Mutating a minibinder against a betaproteobacterial oxidoreductase

The target, an oxidoreductase from Betaproteobacteria or possibly one domain of it: MPELILNGAVVADTFVRIAEVDDLAQLPVDQDVLAPLSVWQAMPERLIDRAGRRGLLLAPDADPTQAQPFFSRLDVIAVEFPSMVDGRGFSLAYLLRTRLGWRGELRAVGPLLRDQLQMLARVGFDAMSLREGQDLHAALSSLRDFSAPYQGSADEARPLFARASLESSHV

The starting minibinder, 81 residues long: MIVRITYEGLTVIADVRISPAISSSGEEKERAHITLTLEGDDEERFERRQMAYKLIIFEYLVYREGYDPEDYLFDIEAVVN

The predicted pose of the binder on its target:
């Protein structure tokens, strides 16, 4: 069963990813669907006219302003993290939340561990979709091992760079 | 630009390089390519915690140095030895 980390809890992930509009023919009309930007741009009515919840999946190099016309029709925006080292997802979350006004669920998708939720939450993600087949018990155990540095608190509300010591050179 | 980050017992060097780029929509932008390296030898701890240092340099560049994500494509990588 596919699962999602939401606000520190494991819940069922009801969304199915599609690659193209023709994939919809194989799905129940009430299926929650994540579709790429290309499908939303080409044939949005095929998604809007369905009974299920509607999602947009953004590649890490996507231009999030192209999602803005669909905001009123979206229940979820998901951002791909092809690896945990890809900073492009930080930019997408920043722009979506602070410049474009996305207030719905913002999902990080990739090879994620639960202890990374606090870091991703700071940039605006409220949900994590684990890779299929990932050992959830190992993920929960890892969170227990590192819980104190990444747990939410009043002291954790500050931007992370304000809690660091930084010295810069503009030579 | 070089940024030396000390956070939770590690010191990490961020080397920030700017170059021209084209966004996926064809818009002209700048690419901020950031390479993070550990100053010291605790590579296992650095590798485990690298998301924190990536977020720190991202926030620093955006909020302190004014690298607006509307104008810059951020590529942040950690070099683990």
């Amino acid at each position: 069963m596919p699962e999602l980390i939401l606000n520190g809890a494991v819940v069922a992930d009801t969304f199915v990813r599609i690659a193209e509009v023709d994939d919809l023919a194989q799905l129940p009309v009430d299926q929650d669907v994540l579709a790429p930007l290309s499908v939303w741009q080409a044939m949005p009515e095929r998604l809007i006219d369905r009974a299920g919840r509607r999602g947009l999946l953004l590649a890490p190099d996507a231009d999030p302003t192209q999602a803005q016309p669909f905001f009123s029709r979206l229940d979820v925006i998901a951002v791909e993290f092809p690896s945990m080292v890809d900073g492009r997802g930080f930019s997408l979350a920043y722009l979506l939340r602070t410049r474009l006004g996305w207030r719905g669920e913002l999902r990080a998708v990739g090879p994620l561990l639960r202890d990374q939720l606090q870091m991703l939450a700071r940039v605006g993600f409220d949900a994590m979709s684990l890779r299929e087949g990932q050992d959830l018990h190992a993920a929960l155990s890892s969170l227990r091992d590192f819980s104190a540095p990444y747990q939410g608190s009043a002291d954790e509300a500050r931007p992370l760079f304000a809690r660091a010591s930084l010295e810069s050179s503009h030579v | 630009m070089i940024v030396r980050i000390t956070y939770e017992g590690l010191t990490v060097i961020a080397d920030v390089r700017i170059s021209p780029a084209i966004s996926s929509s064809g818009e002209e932008k700048e690419r901020a390519h950031i390479t993070l390296t550990l100053e010291g030898d605790d590579e296992e701890r650095f590798e485990r915690r690298q998301m924190a240092y990536k977020l720190i340099i991202f926030e620093y560049l955006v909020y302190r140095e004014g690298y607006d994500p509307e104008d810059y494509l951020f590529d942040i990588e950690a070099v683990v030895n």

The site had two main parts. The binder's first strand paired with target residues S165 to S169, while its helix lay across a largely hydrophobic surface formed by the target's F90, Y94, M119, L160 and F161. Target loops carrying D63 and V85 bordered the site. All structures and outcomes here were computed, and none was measured in a lab. Each step mutated the best design so far, called the parent sequence.

Step 1 made E27→R, on a binder strand where the glutamate sat near the target's similarly charged D63. The result was a predicted gain, and R27 entered the parent sequence. The arginine only grazed D63, so the benefit probably came from removing a repulsion.

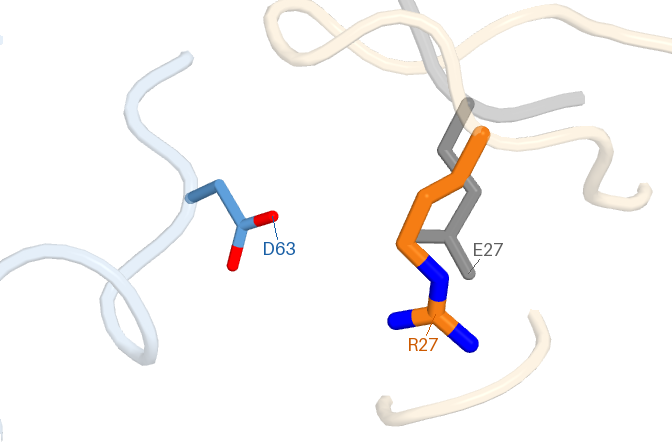
E27→R beside target D63, with the old side chain in gray, the new one in orange and the target in blue. The close-ups each come from a single predicted structure, whose polar contacts are dashed; the description keeps to bonds found in a majority of the models.

Step 2 combined Q50→Y, A52→M and F58→E in the binder's helix. Q50 had rested on target V85, A52 had brushed target M119 and L160, and F58 had lain against target F90, S91 and Y94. A large predicted loss followed, and the set was dropped. The binder could no longer be placed reliably, leaving no contacts to interpret. Burying a charge among aromatic rings was one plausible cause, crowding by the two larger side chains another.

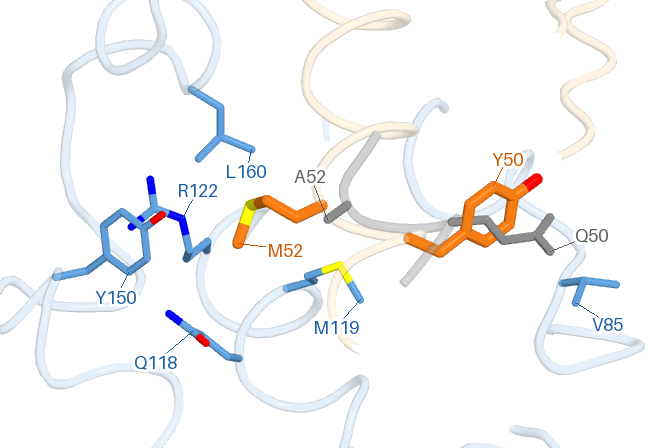
A52→M and Q50→Y, with target residues including V85, M119 and L160.

Step 3 brought E59→D, R64→E and F74→H. Binder E59 had nestled against target P159 to F161, hydrogen bonding to the backbone of L160 and F161. R64 had touched target F161, and F74 had skimmed target R88 and S91. The predicted loss was large, so the parent sequence stood. E64 and H74 kept similar contacts, but D59 touched only F161 and lost the hydrogen bonds. Aspartate, one carbon shorter, may have lacked the reach, though it was not tested alone.

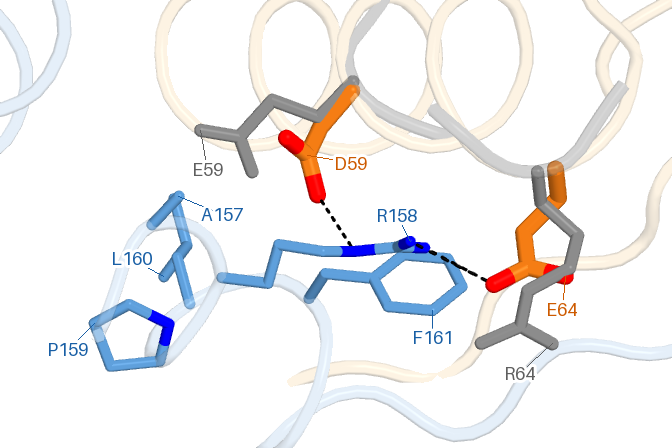
E59→D and R64→E beside the target stretch from A157 to F161.

Step 4 changed the same backbone-bonding glutamate by itself, with E59→Y. This too was rejected as a large predicted loss. The tyrosine made only glancing contact with target R122, V123 and F161. Together with the aspartate, it suggested that this spot needed both glutamate's length and its carboxylate, a good acceptor for backbone NH groups.

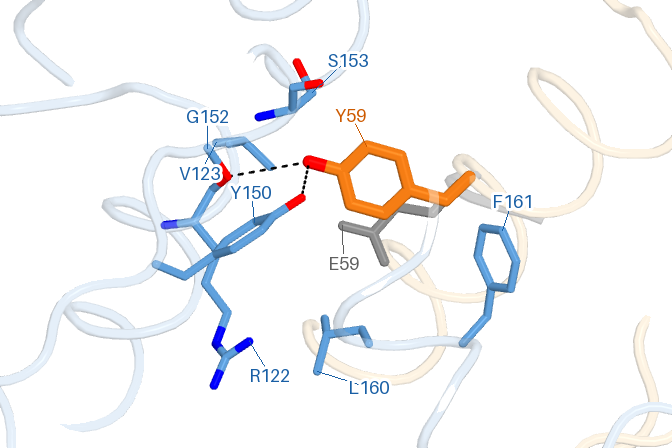
E59→Y among target residues including R122, V123, L160 and F161.

Step 5 tried F58→W, enlarging the ring that met target F90, S91 and Y94. It produced a predicted gain and was carried forward. Tryptophan preserved that packing and added a hydrogen bond to S91. Its indole offers both a broad face and an NH donor, which likely suited a patch where a serine lies among aromatic residues.

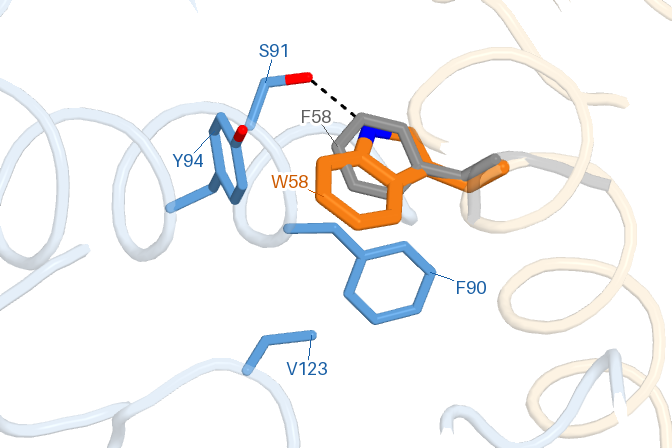
F58→W with target F90, S91, Y94 and V123.

Step 6 made K54→P, W58→F and Y63→L along the helix. K54 had hydrogen bonded to the backbone of target V85, W58 to target S91, and Y63 had leaned on target Y94, P159 and F161. The combination was discarded after a large predicted loss. Both hydrogen bonds disappeared, and L63 fell short of Y94. Undoing the tryptophan presumably cost something, and proline, which tends to break helices, may have cost more.

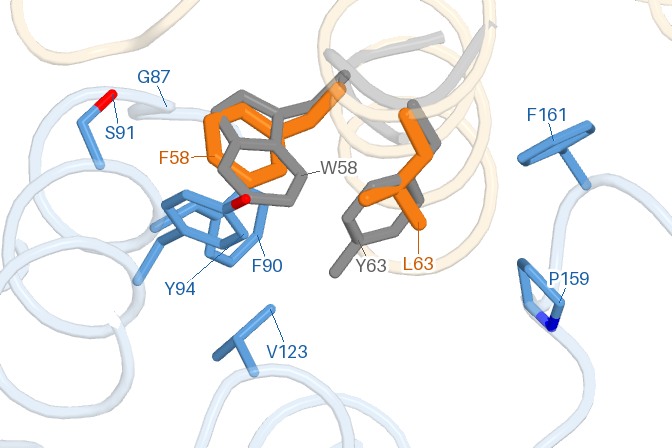
W58→F and Y63→L, with target residues including F90, S91, Y94 and F161.

Step 7 reversed a charge with E47→R, at a helix position that had no lasting contact with the target. The prediction was essentially unchanged, and the parent sequence kept E47. Arginine found no stable partner either, which probably explained the indifference.

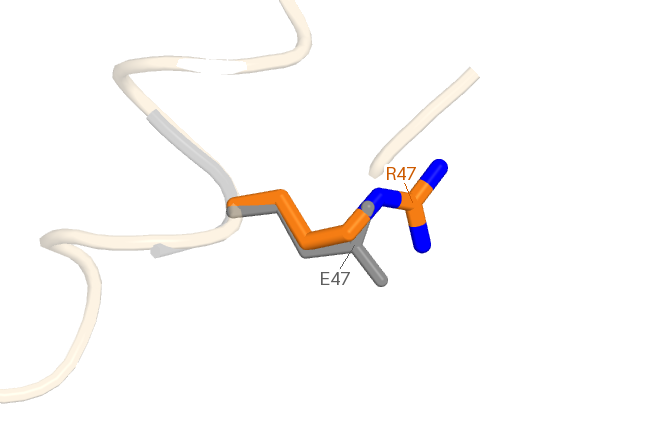
E47→R, with no target residue near enough to draw.

Step 8 tested R64→M, where the binder's arginine lay against target F161. No clear predicted gain or loss emerged, and R64 stayed. Methionine met the same ring, suggesting that the charge mattered little to this contact.

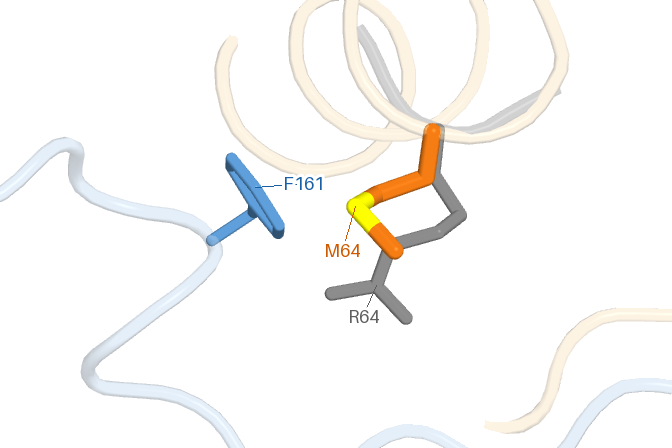
R64→M next to target F161.

Step 9 grouped Q50→I, M51→F and Y63→L. Q50 had touched target V85, M51 had sat against target F90, Q116 and M119, and Y63 against target Y94, P159 and F161. The design came out about level and was not adopted. F51 additionally reached target D86 and L120, and L63 kept the tyrosine's partners, but I50 lost hold of V85, as did binder K54. Gains and losses may have cancelled.

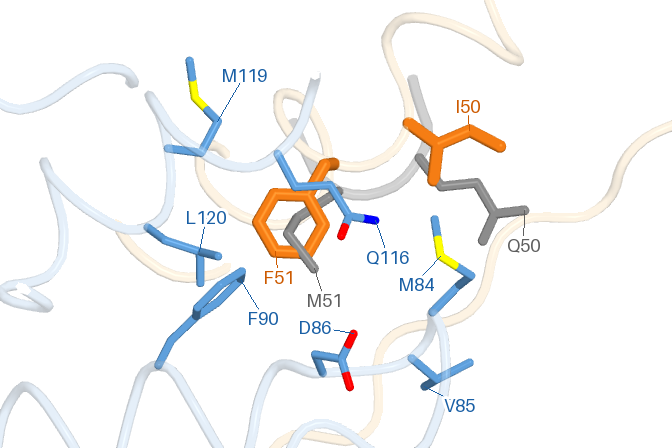
M51→F and Q50→I, with target residues including V85, D86, F90 and M119.

Step 10 introduced M1→E at the tip of the binder's first strand, where methionine rested on target H170. The predicted effect was neutral, so M1 remained. Glutamate kept that contact and hydrogen bonded to target S168, while binder K54 traded its bond to target V85 for a salt bridge with D86. A new hydrogen bond at a chain end may be worth little when water competes for it.

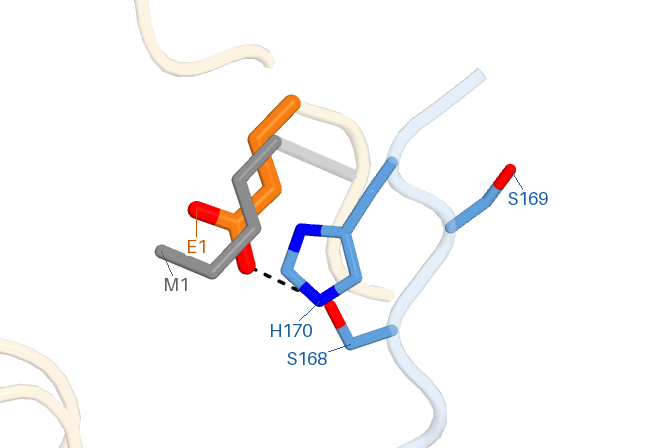
M1→E alongside target S168, S169 and H170.

Step 11 made R27→H, replacing an arginine that in the current parent sequence formed a salt bridge with target D63. The prediction hardly moved, and R27 was retained. Histidine only brushed D63 yet did about as well, supporting the idea that avoiding a negative charge was what counted here.

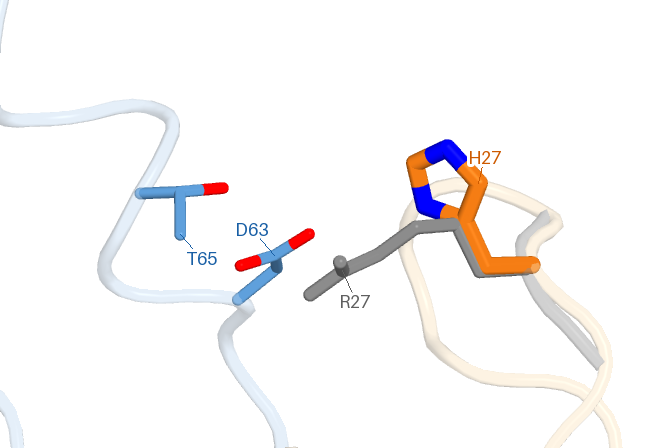
R27→H near target D63 and T65.

Step 12 combined E47→R and K54→Q in the helix with I76→Y in the fourth strand. Of the old residues, only K54 had a consistent contact, its hydrogen bond to the backbone of target V85. A predicted gain brought all three into the parent sequence. Q54 bonded to the backbone of target V85 and G87, Y76 settled on target G87 and R88, and R47 grazed target M84 and V85. Binder M51 also picked up target M84 and D86. A closer fit around this loop was the likely reason. E47→R had been neutral alone, which pointed toward the other two mutations without separating them.

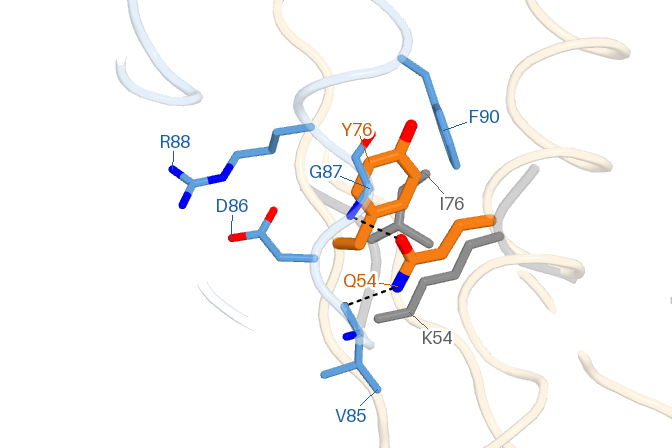
K54→Q and I76→Y, with target V85 to R88 and F90.

Step 13 made I2→S, Q50→V and W58→I. Binder I2 had paired through its backbone with target S169, Q50 had touched target V85, and W58 had covered target F90, S91 and Y94. A large predicted loss ruled the set out. S2 and V50 preserved their contacts, whereas I58 scarcely reached F90 and S91 and lost both Y94 and the hydrogen bond. Removing the large ring was the likeliest cause, though not an isolated one.

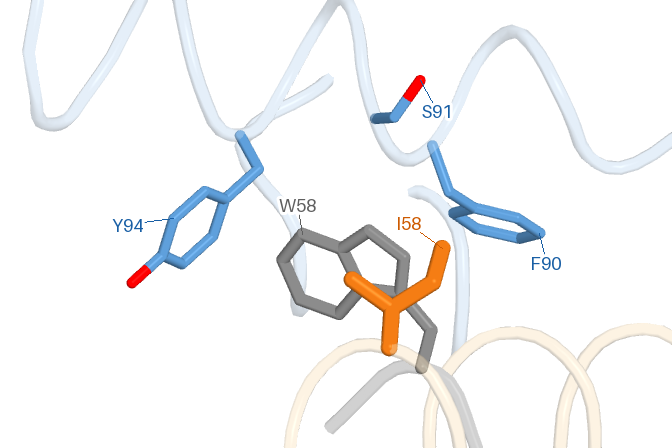
W58→I with target F90, S91 and Y94.

Step 14 tried D75→T, on the binder's fourth strand where aspartate lay against target R88. The prediction was much the same, and D75 stayed. Threonine made only faint contact with R88, so that interaction apparently contributed little.

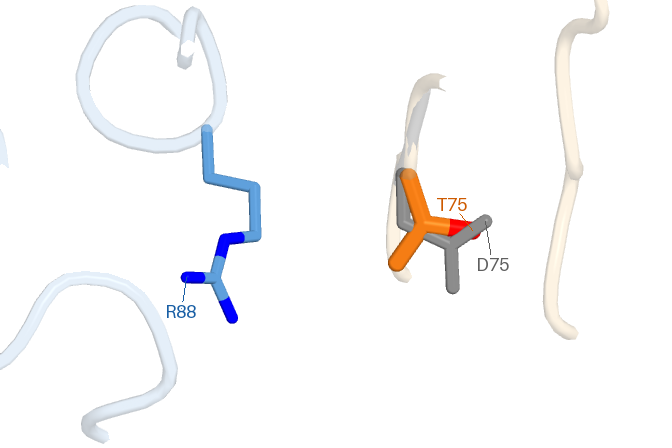
D75→T beside target R88.

Step 15 made P69→D in a binder loop, where proline sat on target Y94 and L95. It gave a predicted loss and was left behind. Aspartate kept those neighbors and hydrogen bonded to target S91, but binder W58 lost its own bond to S91 and its packing against target F90. The new bond seemed to have displaced a more useful arrangement, and losing proline's rigidity may also have hurt.

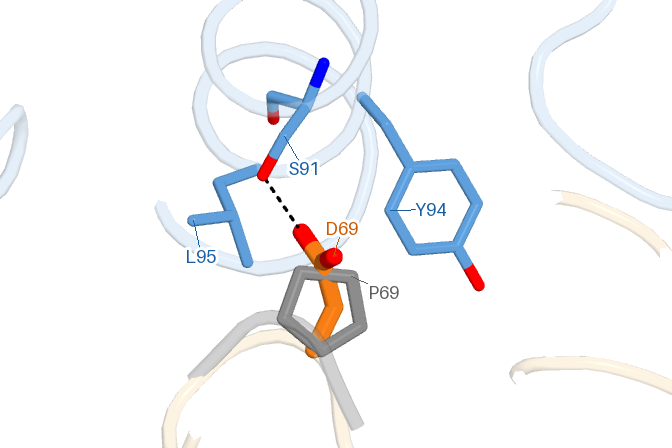
P69→D with target S91, Y94 and L95.

The best design was the one from step 12, carrying E27→R, E47→R, K54→Q, F58→W and I76→Y. It showed a large predicted gain over the start, with a confidently modelled interface.

Its sequence: MIVRITYEGLTVIADVRISPAISSSGREKERAHITLTLEGDDEERFRRRQMAYQLIIWEYLVYREGYDPEDYLFDYEAVVN

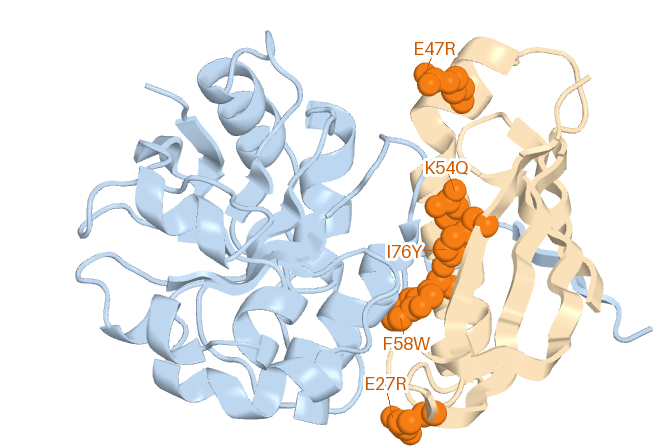
The whole final complex, with the target in pale blue, the binder in pale orange and the mutated side chains as orange spheres.

Against this target, the predictions favored a binder that paired its first strand with target S165 to S169 and laid hydrophobic helix residues, such as M51, L55 and I56, over target F90, M119, L160 and F161. The clearest side-chain preferences were tryptophan at binder position 58, packing among aromatics while bonding to target S91, and glutamate at 59, reaching the backbone of target L160 and F161. Glutamine at 54 and tyrosine at 76 were favored as part of a set around target V85 to R88, while positions 1, 47, 64 and 75 tolerated the substitutions tried. The things to avoid were an acid at 27 near target D63, an aspartate at 69 competing for target S91, tyrosine at 59 and, less certainly, a shorter acid at 59, a nonaromatic residue at 58 or a proline within the helix.